# Side-chain preferences of a nanobody against a PadR family regulator

A tyrosine projects from a helix of the target, a PadR family transcriptional regulator from Peribacillus, and meets both the framework and CDR2 of the starting nanobody. All structures and binding changes described here are computed predictions, and none has been measured.

Target sequence: MEDKLNQLKRAMKRTVFADVKFTDKQKTAIKQRLVQAKESDEEVMIAIFRILQEDQSGYQIMSSLIRRGIEKFTEQEGILYTMLHDLEQRGFIEAKWEQTEKKSYCLSNKGRRMLAKSESKQNAGSYILQTVLEG

Starting nanobody: EVQLLESGGGEVQPGGSLRLSCAASGFTISNGSMSWYRQAPGKQREWVSVILRSGEPHYAESVKGRFTISRDNAKNTLYLQMSSLRAEDTAVYYCARILGIYVLLGYLSWGQGTLVTVKP

The predicted pose of the binder on its target:
């Protein structure tokens, strides 16, 4: 628990959220959310990378996550799009517009190399998560 | 302190239009993602729209083509322009600030909401 909070603080220092301060109430709510999470962050991250080996729309990503038993983004799709944007900004995925209203995503070359390397690790999801958070 | 204040709700006829506003204080709205959600009586809260830090919008399929999310960075205010309103759009609408770091997938700040009623 404390290790994940410290990991989060380090990741935030490298973003526009570097000046965000959490109240004691907010810290407690964050800890409770982490304890109550049904899917680990590692599971979600590896699933996203595996799904994005091929071009996928946001809708297709949602459908694939649900088929894999990941419900974290149900009724909270804005969080998925925010996370995809962060991955794009960090260079792990690429996006393109096929028409005015159709955006699709896939792994970049950097993302593909990272996924391939993760398959040699004891915990592929942990490797991917750590690498994304460290940049 | 962070505050979000929604306004602009009211009663409209089917096919009508409304513009919702969300005045933000305590943070700069353009530094992250902002989102609209709604909750109809007896239903779970559902996502409506997000505007990303880049300004790129995304919409739920049920509102695509009818609703437009935007922001005014000078006024630090988020907007939702709603048109072609239907009875099923009746709900309390909330704006929310999204922290983009995926370890904390969720909202850190949440408004009190503004009621939109589309009368039959």
């Amino acid at each position: 628990m404390e290790d994940k909070l410290n990991q989060l603080k380090r990741a935030m220092k490298r973003t526009v959220f570097a000046d965000v301060k959490f109240t004691d109430k907010q810290k407690t709510a964050i800890k409770q959310r982490l304890v109550q999470a049904k899917e680990s962050d590692e599971e979600v991250m590896i699933a996203i990378f595996r799904i994005l080996q091929e071009d996928q729309s946001g809708y297709q990503i949602m459908s694939s996550l649900i088929r894999r038993g990941i419900e974290k983004f149900t009724e909270q799709e804005g969080i998925l799009y925010t996370m995809l944007h962060d991955l794009e900004q960090r260079g792990f995925i690429e996006a393109k517009w096929e028409q005015t209203e159709k955006k699709s995503y896939c792994l970049s070359n950097k993302g593909r190399r990272m996924l391939a390397k993760s398959e040699s690790k004891q915990n592929a999801g942990s490797y991917i998560l750590q690498t994304v958070l460290e940049g | 302190e962070v505050q979000l204040l929604e306004s602009g709700g009211g009663e409209v006829q089917p096919g009508g239009s409304l513009r919702l506003s969300c005045a933000a204080s305590g943070f700069t709205i353009s530094n992250g993602s902002m989102s609209w959600y709604r909750q109809a009586p007896g239903k779970q809260r559902e996502w409506v729209s997000v505007i990303l830090r880049s300004g790129e919008p995304h919409y739920a399929e049920s509102v695509k083509g009818r609703f437009t999310i935007s922001r005014d960075n000078a006024k630090n205010t988020l907007y939702l322009q709603m048109s072609s309103l239907r009875a099923e759009d009746t709900a309390v609408y909330y704006c929310a600030r999204i922290l983009g770091i995926y370890v904390l997938l969720g909202y850190l700040s949440w408004g009190q909401g503004t009621l939109v009623t589309v009368k039959p």

Numbering runs sequentially along each chain, without an antibody scheme, and the tyrosine is target Y81. Each variant carries one binder mutation and is compared with its parent, the best design so far.

## 1. H58G

Binder H58, in CDR2, rests against target Y81. The H58G variant is predicted to bind far more weakly than the parent. No reliable pose emerges for it, but glycine presumably removes useful ring-to-ring packing and may also loosen the backbone.

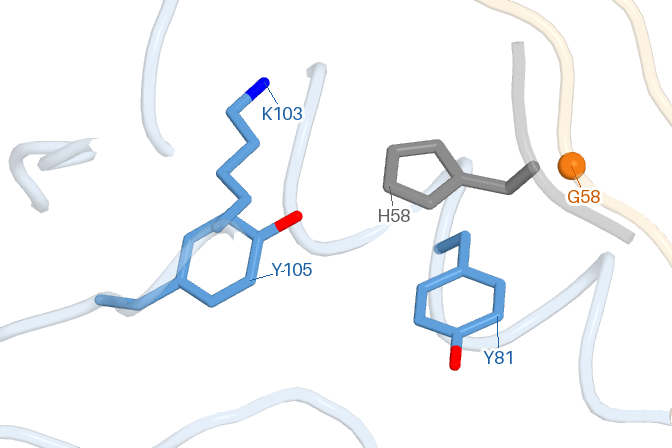
H58G beside target Y81, K103 and Y105, with the old side chain in gray, the new one in orange and target residues in blue. Here and below, any dashes link polar atoms that lie close in one sampled model; the discussion ignores those that don't recur across predictions.

## 2. L108F

L108F enlarges a CDR3 leucine that contacts target F22. The modelled complex is about as stable as before, and the parent is retained. The phenylalanine lies against target I79 in a shifted pose. The framework gains hydrogen bonds to target E75 and Q76 while binder S33 loses its bond to target T82, so gains and losses may cancel.

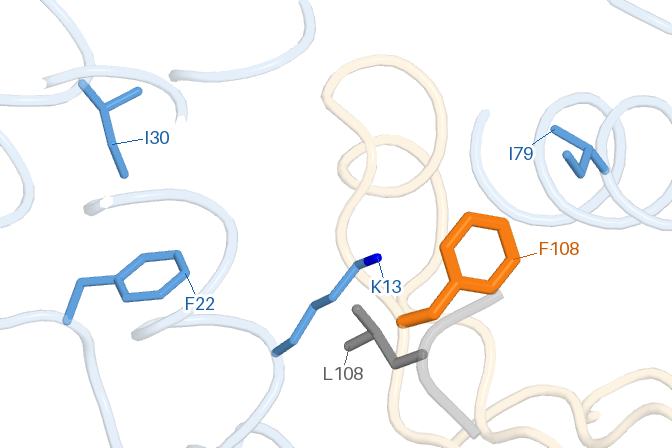
L108F with target F22, I30 and I79.

## 3. G106Y

Binder G106, in CDR3, only grazes target R33 and I79. G106Y makes predicted binding stronger and is carried forward. The tyrosine settles against target I79 and M83, probably covering hydrophobic surface that glycine leaves bare.

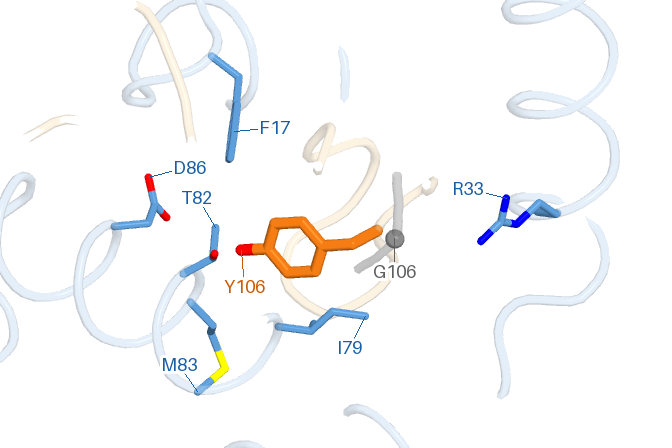
G106Y among target R33, I79 and M83.

## 4. I101L

I101L moves the branch point of a CDR3 side chain that touches target I30 in the new parent. The prediction is no real difference, so isoleucine stays. Leucine keeps that contact and also reaches target F22, suggesting that this greasy patch accepts either isomer.

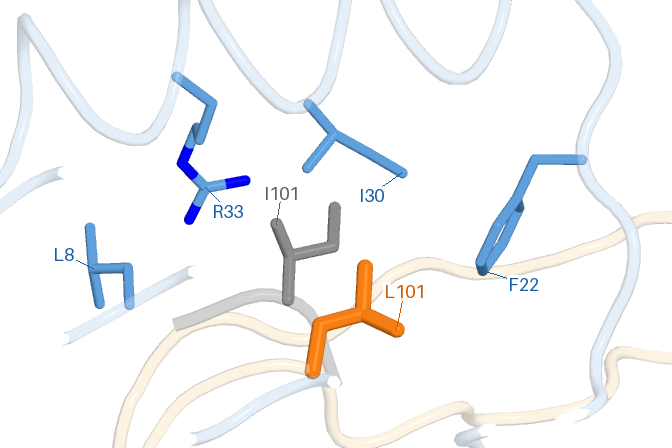
I101L near target L8, F22 and I30.

## 5. S54Q

S54Q lengthens a CDR2 residue that scarcely reaches target H85. The model reports impaired binding, and serine is kept. Glutamine does form a hydrogen bond to H85, so the contacts alone do not explain the loss. Ordering and desolvating a flexible amide may cost more than the bond returns.

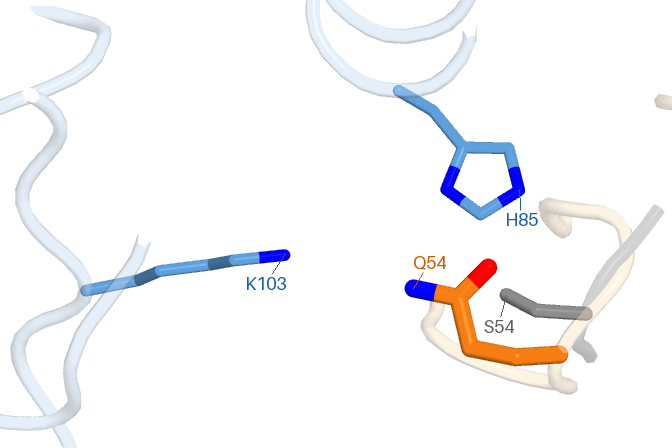
S54Q with target H85 and K103.

## 6. L52Y

Binder L52, in CDR2, lies against target Y81 and H85. Relative to the parent, the L52Y variant is expected to bind much more weakly. It cannot be placed on the target with confidence, and one plausible reason is that the long, rigid ring does not fit the space leucine occupies.

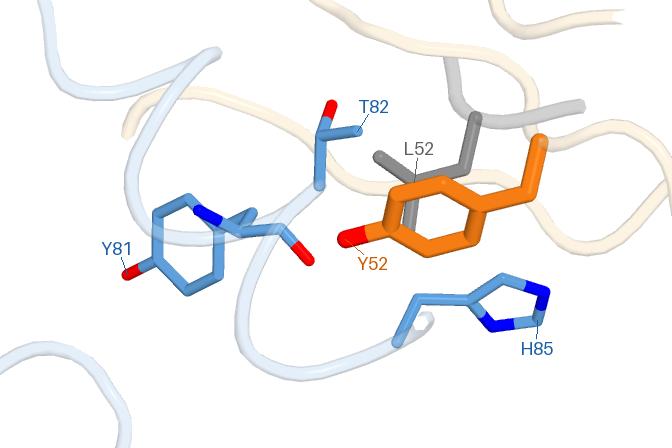
L52Y beside target Y81, T82 and H85.

## 7. S33L

Binder S33, in CDR1, touches target T82 and hydrogen-bonds to it. When S33L is modelled, the complex is strongly destabilized. Leucine contacts target F17 and T82 but has no hydroxyl for the bond, and binder L52 loses contact with target Y81. Added bulk probably disturbs the neighbouring packing as well as removing a polar partner.

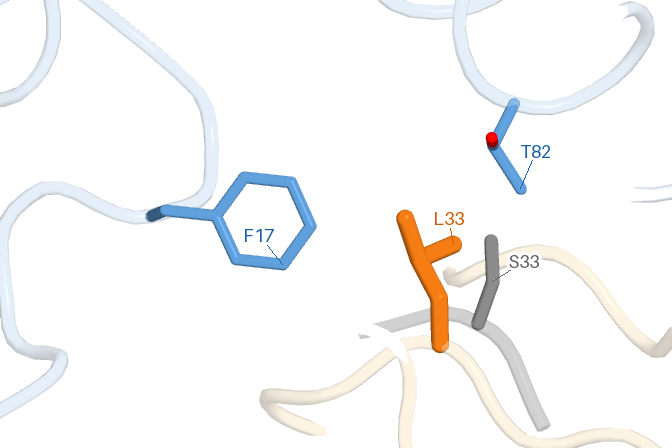
S33L with target F17 and T82.

## 8. Y106I

Binder Y106 covers target I79 and M83 in the parent. Y106I makes computed binding weaker, so tyrosine remains. Isoleucine still touches target I79 and makes a backbone hydrogen bond to target R33, but it does not reach M83. Hydrophobicity alone seems insufficient here, and the ring's breadth may matter.

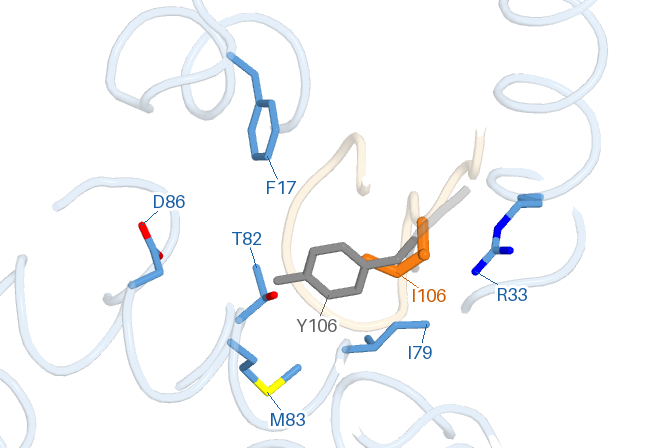
Y106I among target R33, I79 and M83.

## 9. G100L

G100L adds a side chain to a CDR3 position in marginal contact with target M12 and F17. The prediction is better binding, and this variant becomes the parent. Leucine fits against target T82, M83 and D86, while binder L52 gains contact with T82. The likely benefit is that a nonpolar group fills vacant space along the target helix.

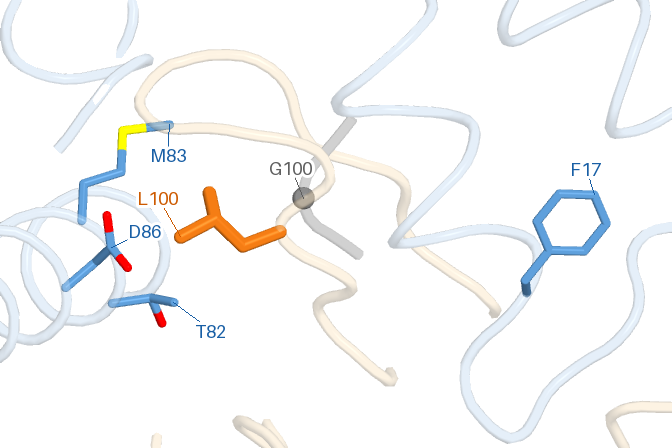
G100L with target T82, M83 and D86.

## 10. S54H

S54H puts a ring in place of the CDR2 serine that skims target H85. Modelled binding is essentially unaltered, and the mutation is not adopted. The new histidine leans on H85, but binder L52 loses contact with target T82. As with glutamine, closer contact with H85 from this position brings no apparent benefit.

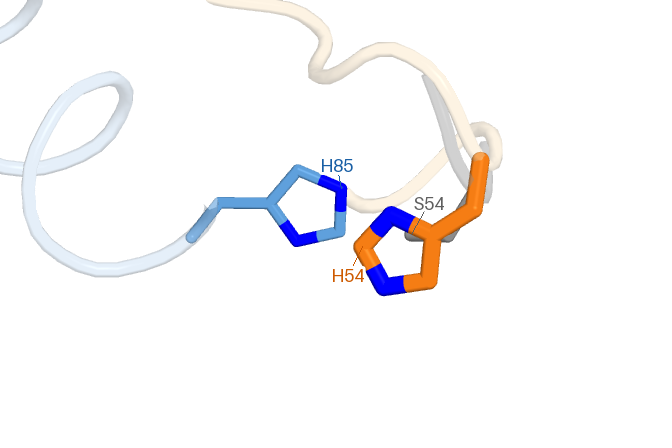
S54H beside target H85.

## 11. L52I

Binder L52 now contacts target Y81, T82 and H85. The L52I variant is predicted to bind more weakly than the parent. The pose shifts, and isoleucine retains only the H85 contact. Together with the tyrosine variant, this suggests a site selective for shape, where even branching nearer the backbone spoils the fit.

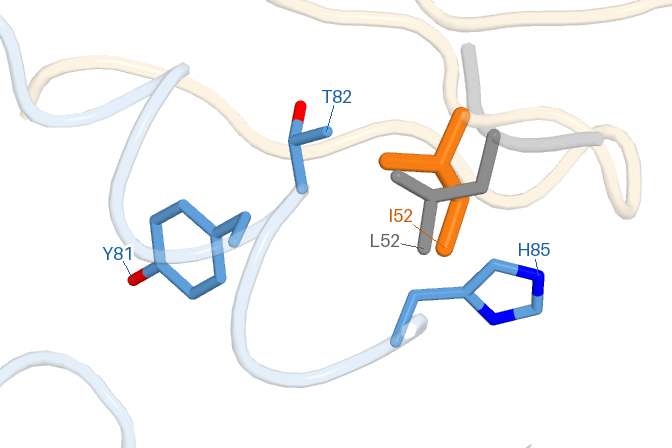
L52I with target Y81, T82 and H85.

## 12. V103G

Binder V103, in CDR3, sits among target M45, V132 and L133. With V103G, the modelled complex is severely destabilized. There is no trustworthy pose to inspect, but removing valine probably leaves this hydrophobic cluster unfilled and makes the loop more flexible.

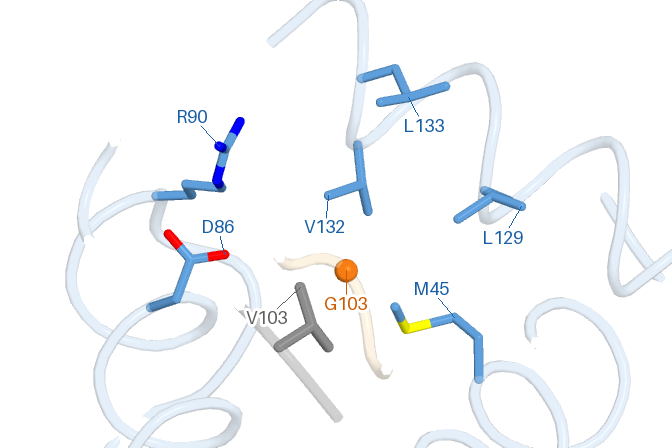
V103G near target M45, V132 and L133.

## 13. L105R

Binder L105, in CDR3, touches target R33 and L34. L105R strengthens predicted binding and is carried forward. Arginine keeps the L34 contact and forms a salt bridge with target D41, which also gains a hydrogen bond from binder Y102. These interactions appear to outweigh any repulsion from the nearby positive charge of target K72.

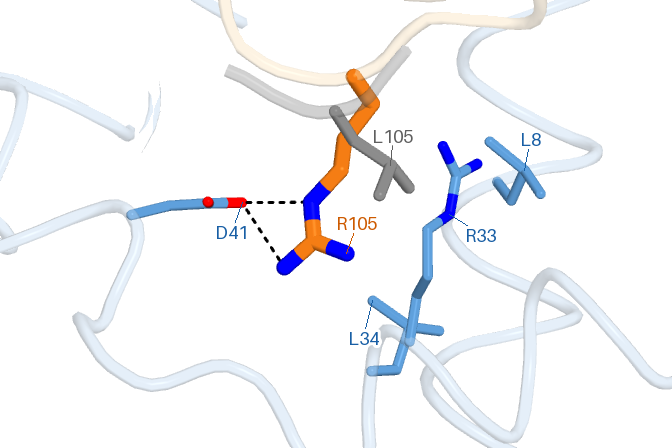
L105R with target R33, L34 and D41.

## 14. R53S

R53S shortens a CDR2 residue lying at the fringe of target H85 and Q89. The computed result is about the same, so the parent stands. Serine barely reaches H85, and neither side chain seems to contribute much to the interface.

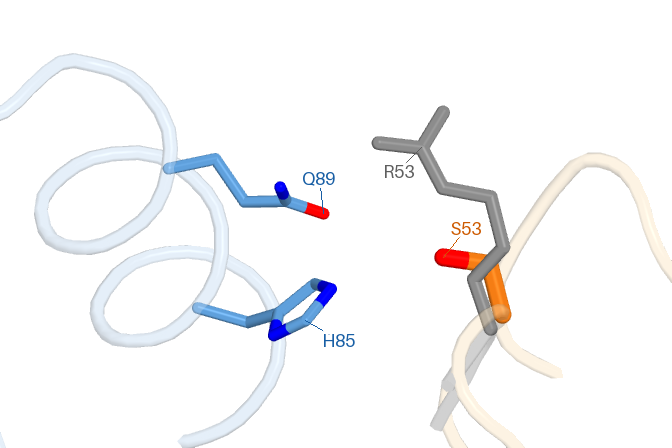
R53S near target H85 and Q89.

## 15. Y106R

Y106R replaces the CDR3 tyrosine, which in this parent contacts target I79 and makes a backbone hydrogen bond to target R33. The model reports greatly impaired binding. Arginine still touches I79, but the backbone bond disappears, as do the bond from binder Y102 to target D41 and the contact of binder I98 with target G78. A flexible cation near target R33 may unsettle a loop that the aromatic ring supports.

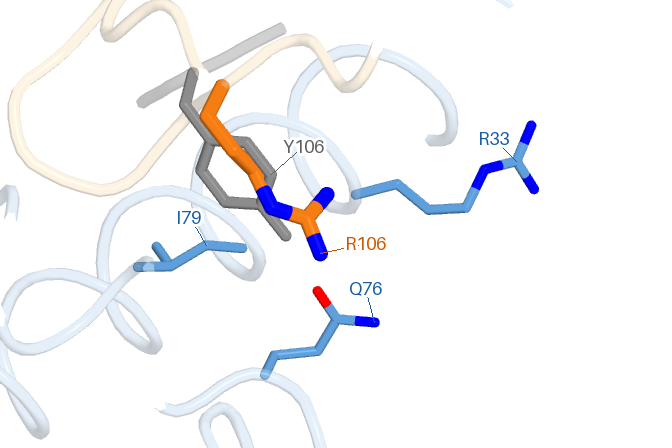
Y106R among target R33, Q76 and I79.

## The resulting design and the target's preferences

The best design combines G106Y, G100L and L105R. It is predicted to bind far better than the starting nanobody, and its interface is modelled with confidence.

Final sequence: EVQLLESGGGEVQPGGSLRLSCAASGFTISNGSMSWYRQAPGKQREWVSVILRSGEPHYAESVKGRFTISRDNAKNTLYLQMSSLRAEDTAVYYCARILLIYVLRYYLSWGQGTLVTVKP

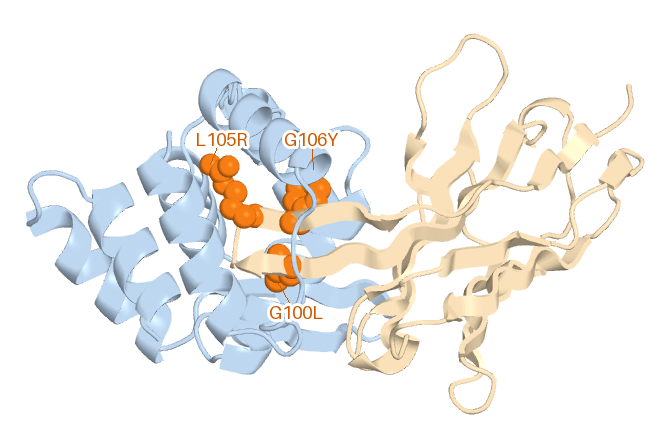
The whole final complex, with the target in pale blue, the binder in pale orange and side chains that differ from the start as orange spheres.

Around target Y81, T82 and H85, the predictions favor closely fitted binder side chains: a small hydrogen-bonding serine at 33, leucine at 52 and the histidine ring at 58. Binder W47 also contacts target Y81, and binder E56 forms a salt bridge with target K103, although no variant tests either.

In CDR3, they favor leucine at 100 against the target helix, valine at 103 in the hydrophobic cluster around target M45 and V132, an aromatic tyrosine at 106 over target I79, and arginine at 105 opposite target D41. Binder positions 53, 101 and 108 tolerate the substitutions tried without a predicted gain.

The changes to avoid in the binder, according to the same predictions, are glycine at 58 or 103, a bulky leucine at 33, tyrosine or isoleucine at 52, and isoleucine or arginine at 106. Glutamine at 54 is also disfavored despite its hydrogen bond, so an added contact appears to help only when the whole side chain suits its surroundings.